Scientist: The target is a TNase-like domain-containing protein: MFQMSRSVTLCLTLSVLAWPVLAKPPVVTGSAYAIDGDTLVIKRRHVRLFGIDAFEHDQTCGRFRCGVEATSALRGLMEGRIITCRQQDHDQYGRIVAICKLPSGLDLGAEMVRRGLAVDYRSFTLDYMDEEADARAHKRGAWARGFQSPVQYRREHPR

The starting nanobody, numbered sequentially along its chain, is: EVQLVESGGRLVRTGGSLRLSCAASGFTISTHSMGWFRQAPGKEREVVAAIVSSSGYTWHADFVKGRFTISRDNAKNTVYLQMNSLKPEDTAVYYCAALRLGADEGPPGRNYYWGQGTQVTVSS

Computed backbone of the complex, before any changes:
Amino acid sequence: MFQMSRSVTLCLTLSVLAWPVLAKPPVVTGSAYAIDGDTLVIKRRHVRLFGIDAFEHDQTCGRFRCGVEATSALRGLMEGRIITCRQQDHDQYGRIVAICKLPSGLDLGAEMVRRGLAVDYRSFTLDYMDEEADARAHKRGAWARGFQSPVQYRREHPR
Amino acid sequence: EVQLVESGGRLVRTGGSLRLSCAASGFTISTHSMGWFRQAPGKEREVVAAIVSSSGYTWHADFVKGRFTISRDNAKNTVYLQMNSLKPEDTAVYYCAALRLGADEGPPGRNYYWGQGTQVTVSS
Repeated sequence: MFQMSRSVTLCLTLSVLAWPVLAKPPVVTGSAYAIDGDTLVIKRRHVRLFGIDAFEHDQTCGRFRCGVEATSALRGLMEGRIITCRQQDHDQYGRIVAICKLPSGLDLGAEMVRRGLAVDYRSFTLDYMDEEADARAHKRGAWARGFQSPVQYRREHPR
Repeated sequence: EVQLVESGGRLVRTGGSLRLSCAASGFTISTHSMGWFRQAPGKEREVVAAIVSSSGYTWHADFVKGRFTISRDNAKNTVYLQMNSLKPEDTAVYYCAALRLGADEGPPGRNYYWGQGTQVTVSS
């Protein structure tokens, strides 16, 4: 009389429905240097800061050298720091168009606009409208004097 | 769950007026900067007007200045675009958009919630 009691241990595998993981944008991380107020070089790649339009290097805003100040400010923000750029697009010239941040999480484009050294690139985006409104309300940088937009300046100063 | 639903696009004559509406659900419009974009066939999408979440400051593109007015009604959770003195070059699909909170997260081009668009056609 042989009783084999096989206890079938029902292993309840919790079928965790895998939530779709959002694809992360391509990222470039490293030391960077500014070419002008909205363009930097990182890992030998030219990066245009997404959603902003900085004053052109030769541009003045009344007596304020807004173009020189924009280049200097971006350079100072990046000095001695590792920059992380999340690609949003490429432009027609093959530059990376990206949102770039300091290790602290500070958005470089947002800070340039907040300082009144760039404007929101309003033809294509709303991304920095809040920062621009803040700069305007506090009369920072170019907002202290009045200025010609970078788009209008380029239009009047062709090559 | 977040939705933006545009309405009010139609055929109008040159010089006519039109009001677009953008009804929002799944969020409170006063907490997001919002705007109207437009895209004509074969052209890049462009910003028409915007309203800043915190201050309610409004901005309008130069090509619509004096003709179009963005506004919002927080009680109806709705953003409007009043369009006056319409021209044939205003013919486009008009999109409502809201800037996402935490907009630098997720895939490229995911910085906004978008509506489906509404067609505006201005005849000569």

Colleague: All structures and binding outcomes here are computed, not measured.

Scientist: In the binder's CDR1, S33 hydrogen-bonds to target D130. What does S33F do?

Colleague: Predicted binding is far weaker, so the start remains the current lead. The variant cannot be placed reliably, though the ring may simply be too bulky here.

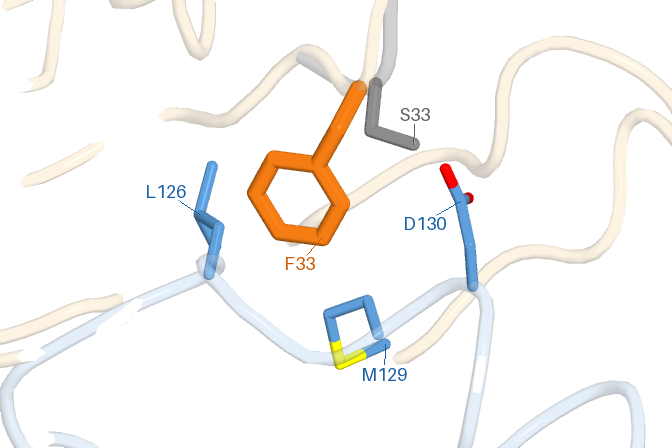
S33F on the earlier pose near target L126, M129 and D130, with the old side chain gray, the new orange and target residues blue. Only one of the repeated predictions is pictured each time, with dashes for its possible hydrogen bonds; only those that persist from model to model count as bonds in the text.

Scientist: What about G56D in CDR2 with E105R in CDR3? Neither original residue keeps a target contact.

Colleague: The modelled interface improves greatly, making this the current lead. In a shifted pose, R105 forms a salt bridge with target E131, hydrogen-bonds to the D127 backbone and lies against I99 and Y128. D56 makes no lasting contact. A positive charge probably suits this acidic patch, though the mutations come together.

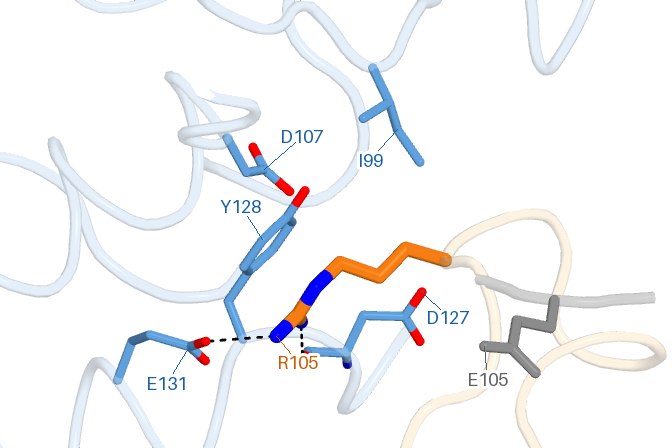
E105R on the new pose, with target I99, D107, D127, Y128 and E131.

Scientist: And if R105T replaces that arginine, the partner of target E131?

Colleague: Predicted binding weakens. The binder shifts and T105 loses touch with the target, suggesting that arginine's reach and charge matter.

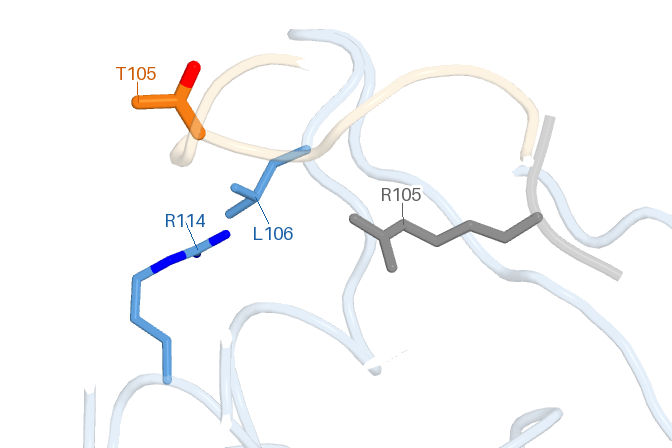
R105T on the new pose, with target L106 and R114.

Scientist: How do S33V, P107S and P108G fare together? S33 bonds to target D130, while P107 grazes F50 and Q88, and P108 grazes F124.

Colleague: The modelled interface improves, and all three are kept. V33 nestles against target L126, M129 and D130, the S107 backbone hydrogen-bonds to Q88, and G108 brushes Q88. Binder S53 now bonds to target D130. A compact hydrophobic residue and a more flexible loop may both help.

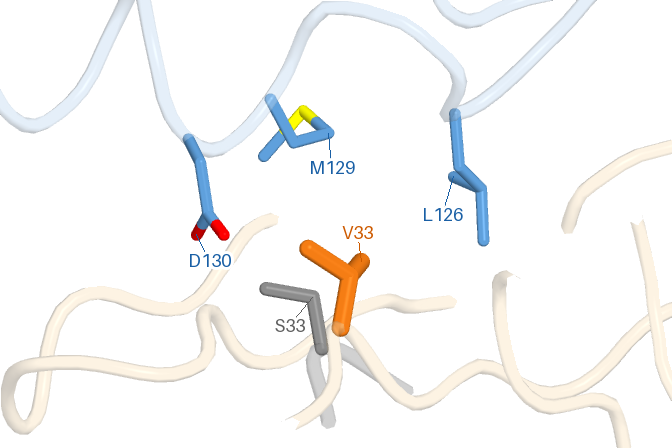
S33V with target L126, M129 and D130.

Scientist: CDR3's Y112 rests on target L126 and hydrogen-bonds to its backbone, T125 and D127. What happens with Y112D?

Colleague: The modelled interface deteriorates. The pose moves, and D112 holds no stable contact. Aspartate is probably too short, and target D127 may repel it.

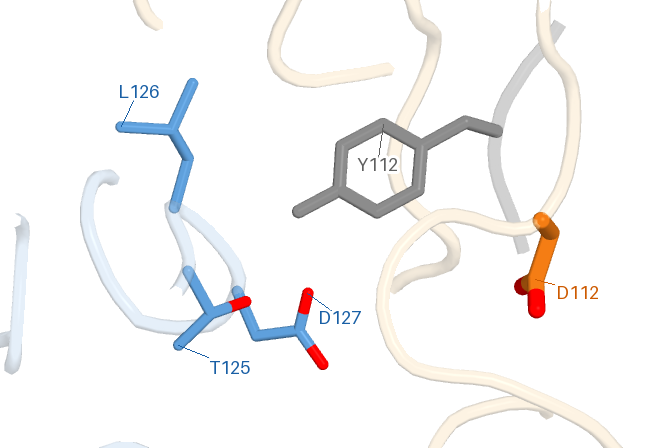
Y112D with target T125, L126 and D127.

Scientist: Suppose R105A is paired with Y112E. In the current lead, R105 forms salt bridges with target D107 and E131, and Y112 holds T125 through D127.

Colleague: Predicted binding becomes much weaker. The binder shifts, A105 retains only a backbone hydrogen bond to target R86, and E112 disengages. Losing two anchors at once likely explains the size of the drop.

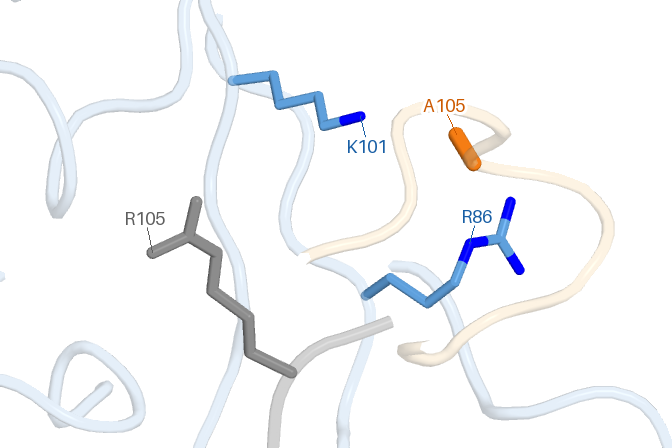
R105A on the new pose, with target R86 and K101.

Scientist: The backbone of CDR3's G106 hydrogen-bonds to target D127. What comes of G106S?

Colleague: Weaker predicted binding. S106 sits against target R86 and I99 instead. Glycine may permit a backbone shape that serine adopts less easily.

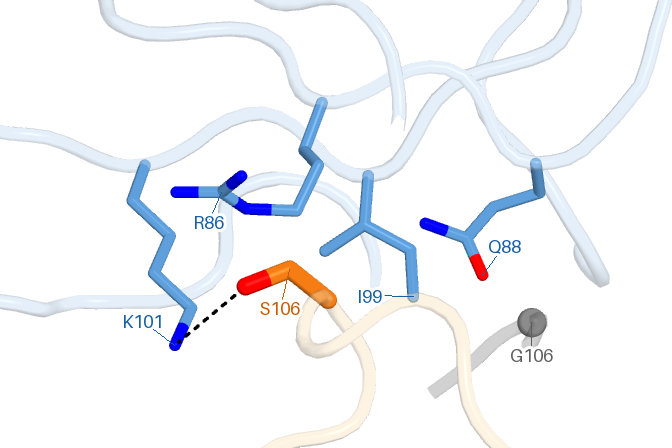
G106S on the new pose, with target R86, Q88, I99 and K101.

Scientist: How about Y112Q, at the tyrosine holding target T125 through D127?

Colleague: The modelled interface deteriorates. Q112 only skims T125 and D127, and binder N111 loses its bond to target D127. Since a neutral replacement also falls short, the aromatic ring and its hydroxyl probably matter.

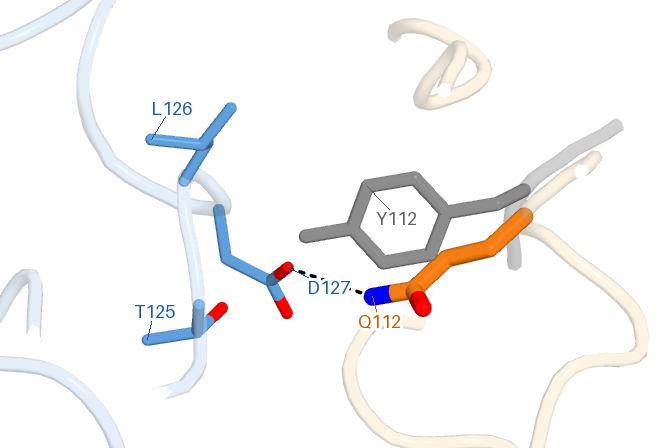
Y112Q with target T125, L126 and D127.

Scientist: S55 in CDR2 has no consistent partner on the target. What does S55R give?

Colleague: Predicted binding is stronger, and this becomes the current lead. R55 has no consistent partner either. Binder W59 gains contact with target M129, while binder S53 loses its bonds to target D130. These contacts don't explain the gain, although longer-range attraction to the acidic surface might.

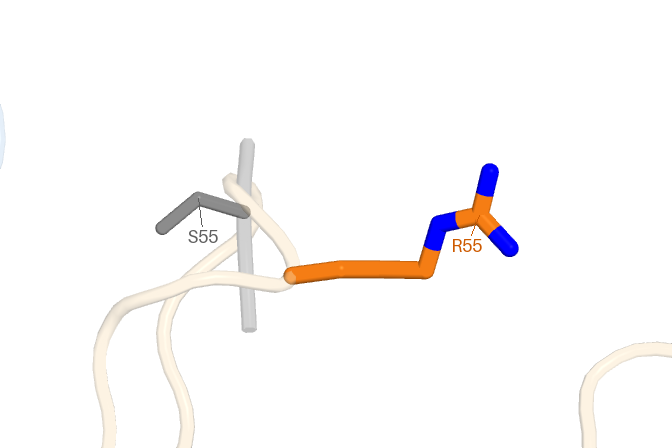
S55R, with no target residue near enough to draw.

Scientist: What if R105E reverses the charge facing target D107 and E131?

Colleague: The modelled interface deteriorates sharply. Both salt bridges vanish, E105 merely brushes target R86, and binder G106 loses its bond to target D127. Charge repulsion is the likely cause.

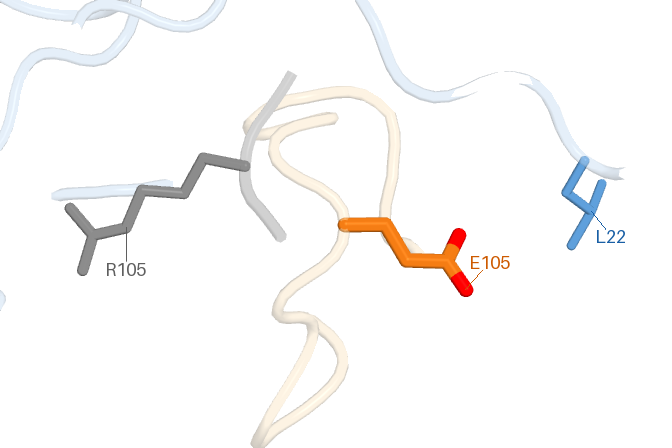
R105E on the new pose, with target L22.

Scientist: Take Y57M with L99N. CDR2's Y57 lies along target M129, E132, A133 and R136, hydrogen-bonding to E132, and CDR3's L99 touches target D127.

Colleague: That variant is predicted to bind more weakly. M57 keeps only target A133 and R136, and N99 meets target L126 instead. Reduced coverage of the helix may be responsible, but neither mutation is isolated.

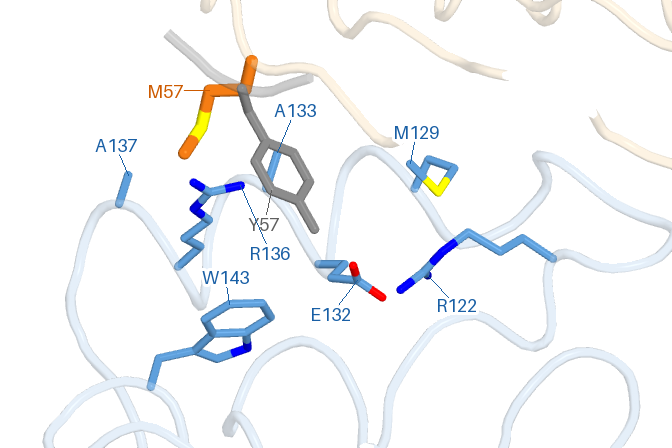
Y57M with nearby target residues, including M129, E132, A133 and R136.

Scientist: And S53I in CDR2? In the current lead, that serine makes no lasting target contact.

Colleague: The modelled interface improves, so the mutation carries forward. I53 makes no lasting contact itself, but binder R55 now forms a salt bridge with target D130, which binder L101 also touches. Some other contacts lapse, so I infer an indirect benefit, perhaps from repositioning the loop.

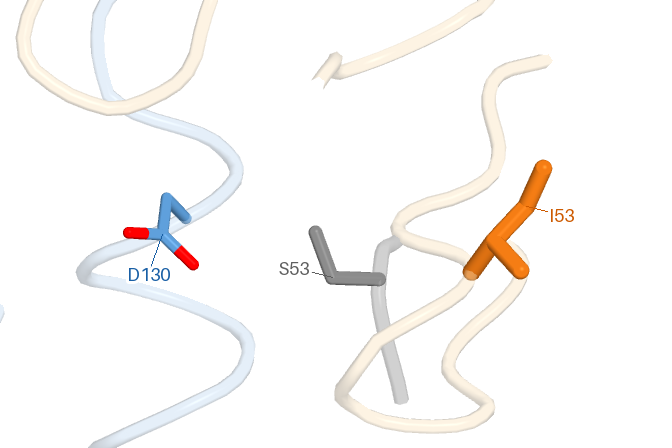
S53I with target D130.

Scientist: What about V52T, R55G and R105H together? CDR2's V52 touches target M129, D130 and A133. R55 pairs with target D130 and D134, and R105 with target D107 and E131.

Colleague: Predicted binding is far weaker. T52 keeps only A133, and G55 loses contact. H105 stays against target D127 and Y128 and hydrogen-bonds to E131, but forms no salt bridge. Removing both positive charges is plausibly the main cost.

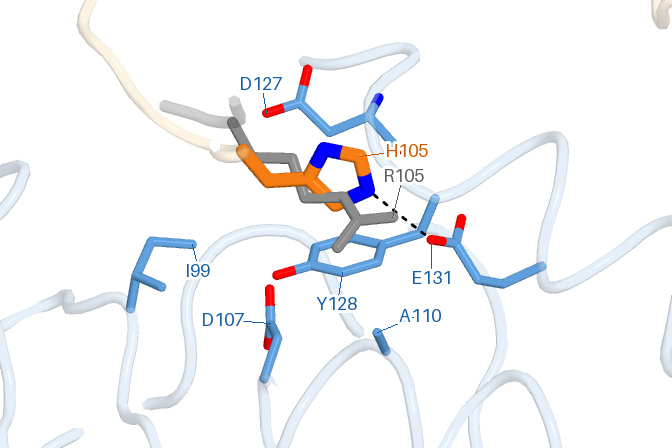
R105H with nearby target residues, including D107, D127, Y128 and E131.

Scientist: Consider R55Y, L101D and S107P. R55 spans target D130, A133 and D134, CDR3's L101 touches target D130, and the S107 backbone bonds to target Q88.

Colleague: The modelled interface deteriorates. Y55 contacts target A133, D134 and A137, with a hydrogen bond to D134 replacing the salt bridges. D101 disengages, and P107 rests on target F50 and Q88 without the backbone bond. A less positive binder may suit this surface less well, though the effects can't be separated.

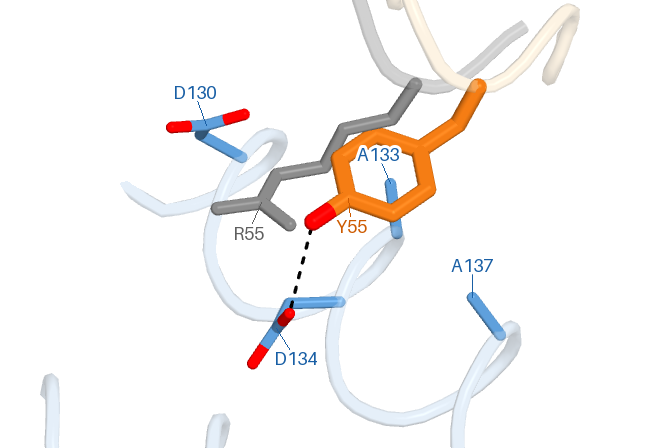
R55Y with target D130, A133, D134 and A137.

Scientist: And R55Y with L101F, where both original residues touch target D130?

Colleague: Predicted binding weakens. F101 preserves the D130 contact, while Y55 again hydrogen-bonds to target D134. Binder V47 loses its backbone bond to target S123. The missing salt bridges are a likely cause, but R55Y never appears alone.

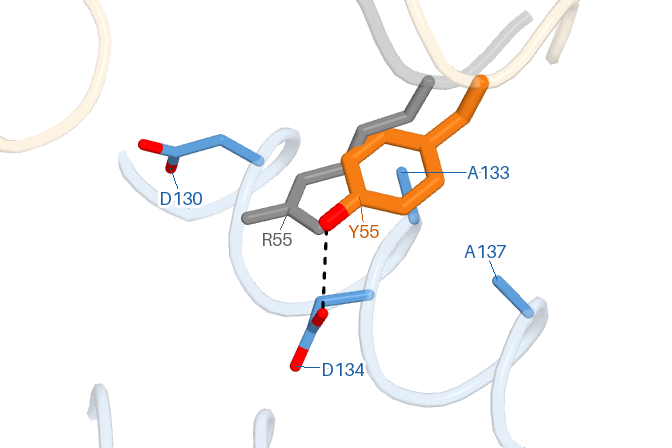
R55Y beside target D130, A133, D134 and A137.

Scientist: Which design ranks best overall?

Colleague: The one carrying S33V, S53I, S55R, G56D, E105R, P107S and P108G. Its interface is confidently modelled, with far stronger predicted binding than the start: EVQLVESGGRLVRTGGSLRLSCAASGFTISTHVMGWFRQAPGKEREVVAAIVISRDYTWHADFVKGRFTISRDNAKNTVYLQMNSLKPEDTAVYYCAALRLGADRGSGGRNYYWGQGTQVTVSS

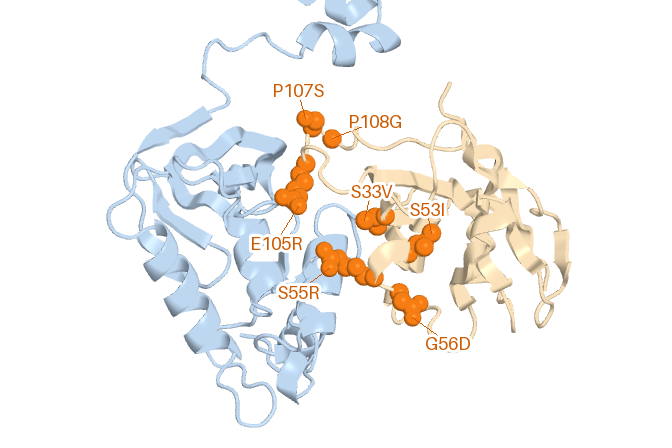
The final complex, with the target pale blue, the binder pale orange and side chains differing from the start as orange spheres.

Scientist: So what does this target want from a binder?

Colleague: The predictions favor long, positive side chains facing its acidic residues: binder R105 at target D107 and E131 and, less cleanly established, binder R55 at target D130 and D134. They also favor tyrosine at binder position 112, against the target's T125 to D127 loop, and glycine at 106.

Around these, binder V33, F37, V47, V52, Y57 and W59 supply hydrophobic and aromatic packing along target R122 to R136, though their separate contributions are unresolved. Isoleucine at binder position 53 seems to help indirectly. The predictions disfavor a bulky ring at 33, short or acidic residues at 105, serine at 106, and smaller polar or acidic replacements at 112.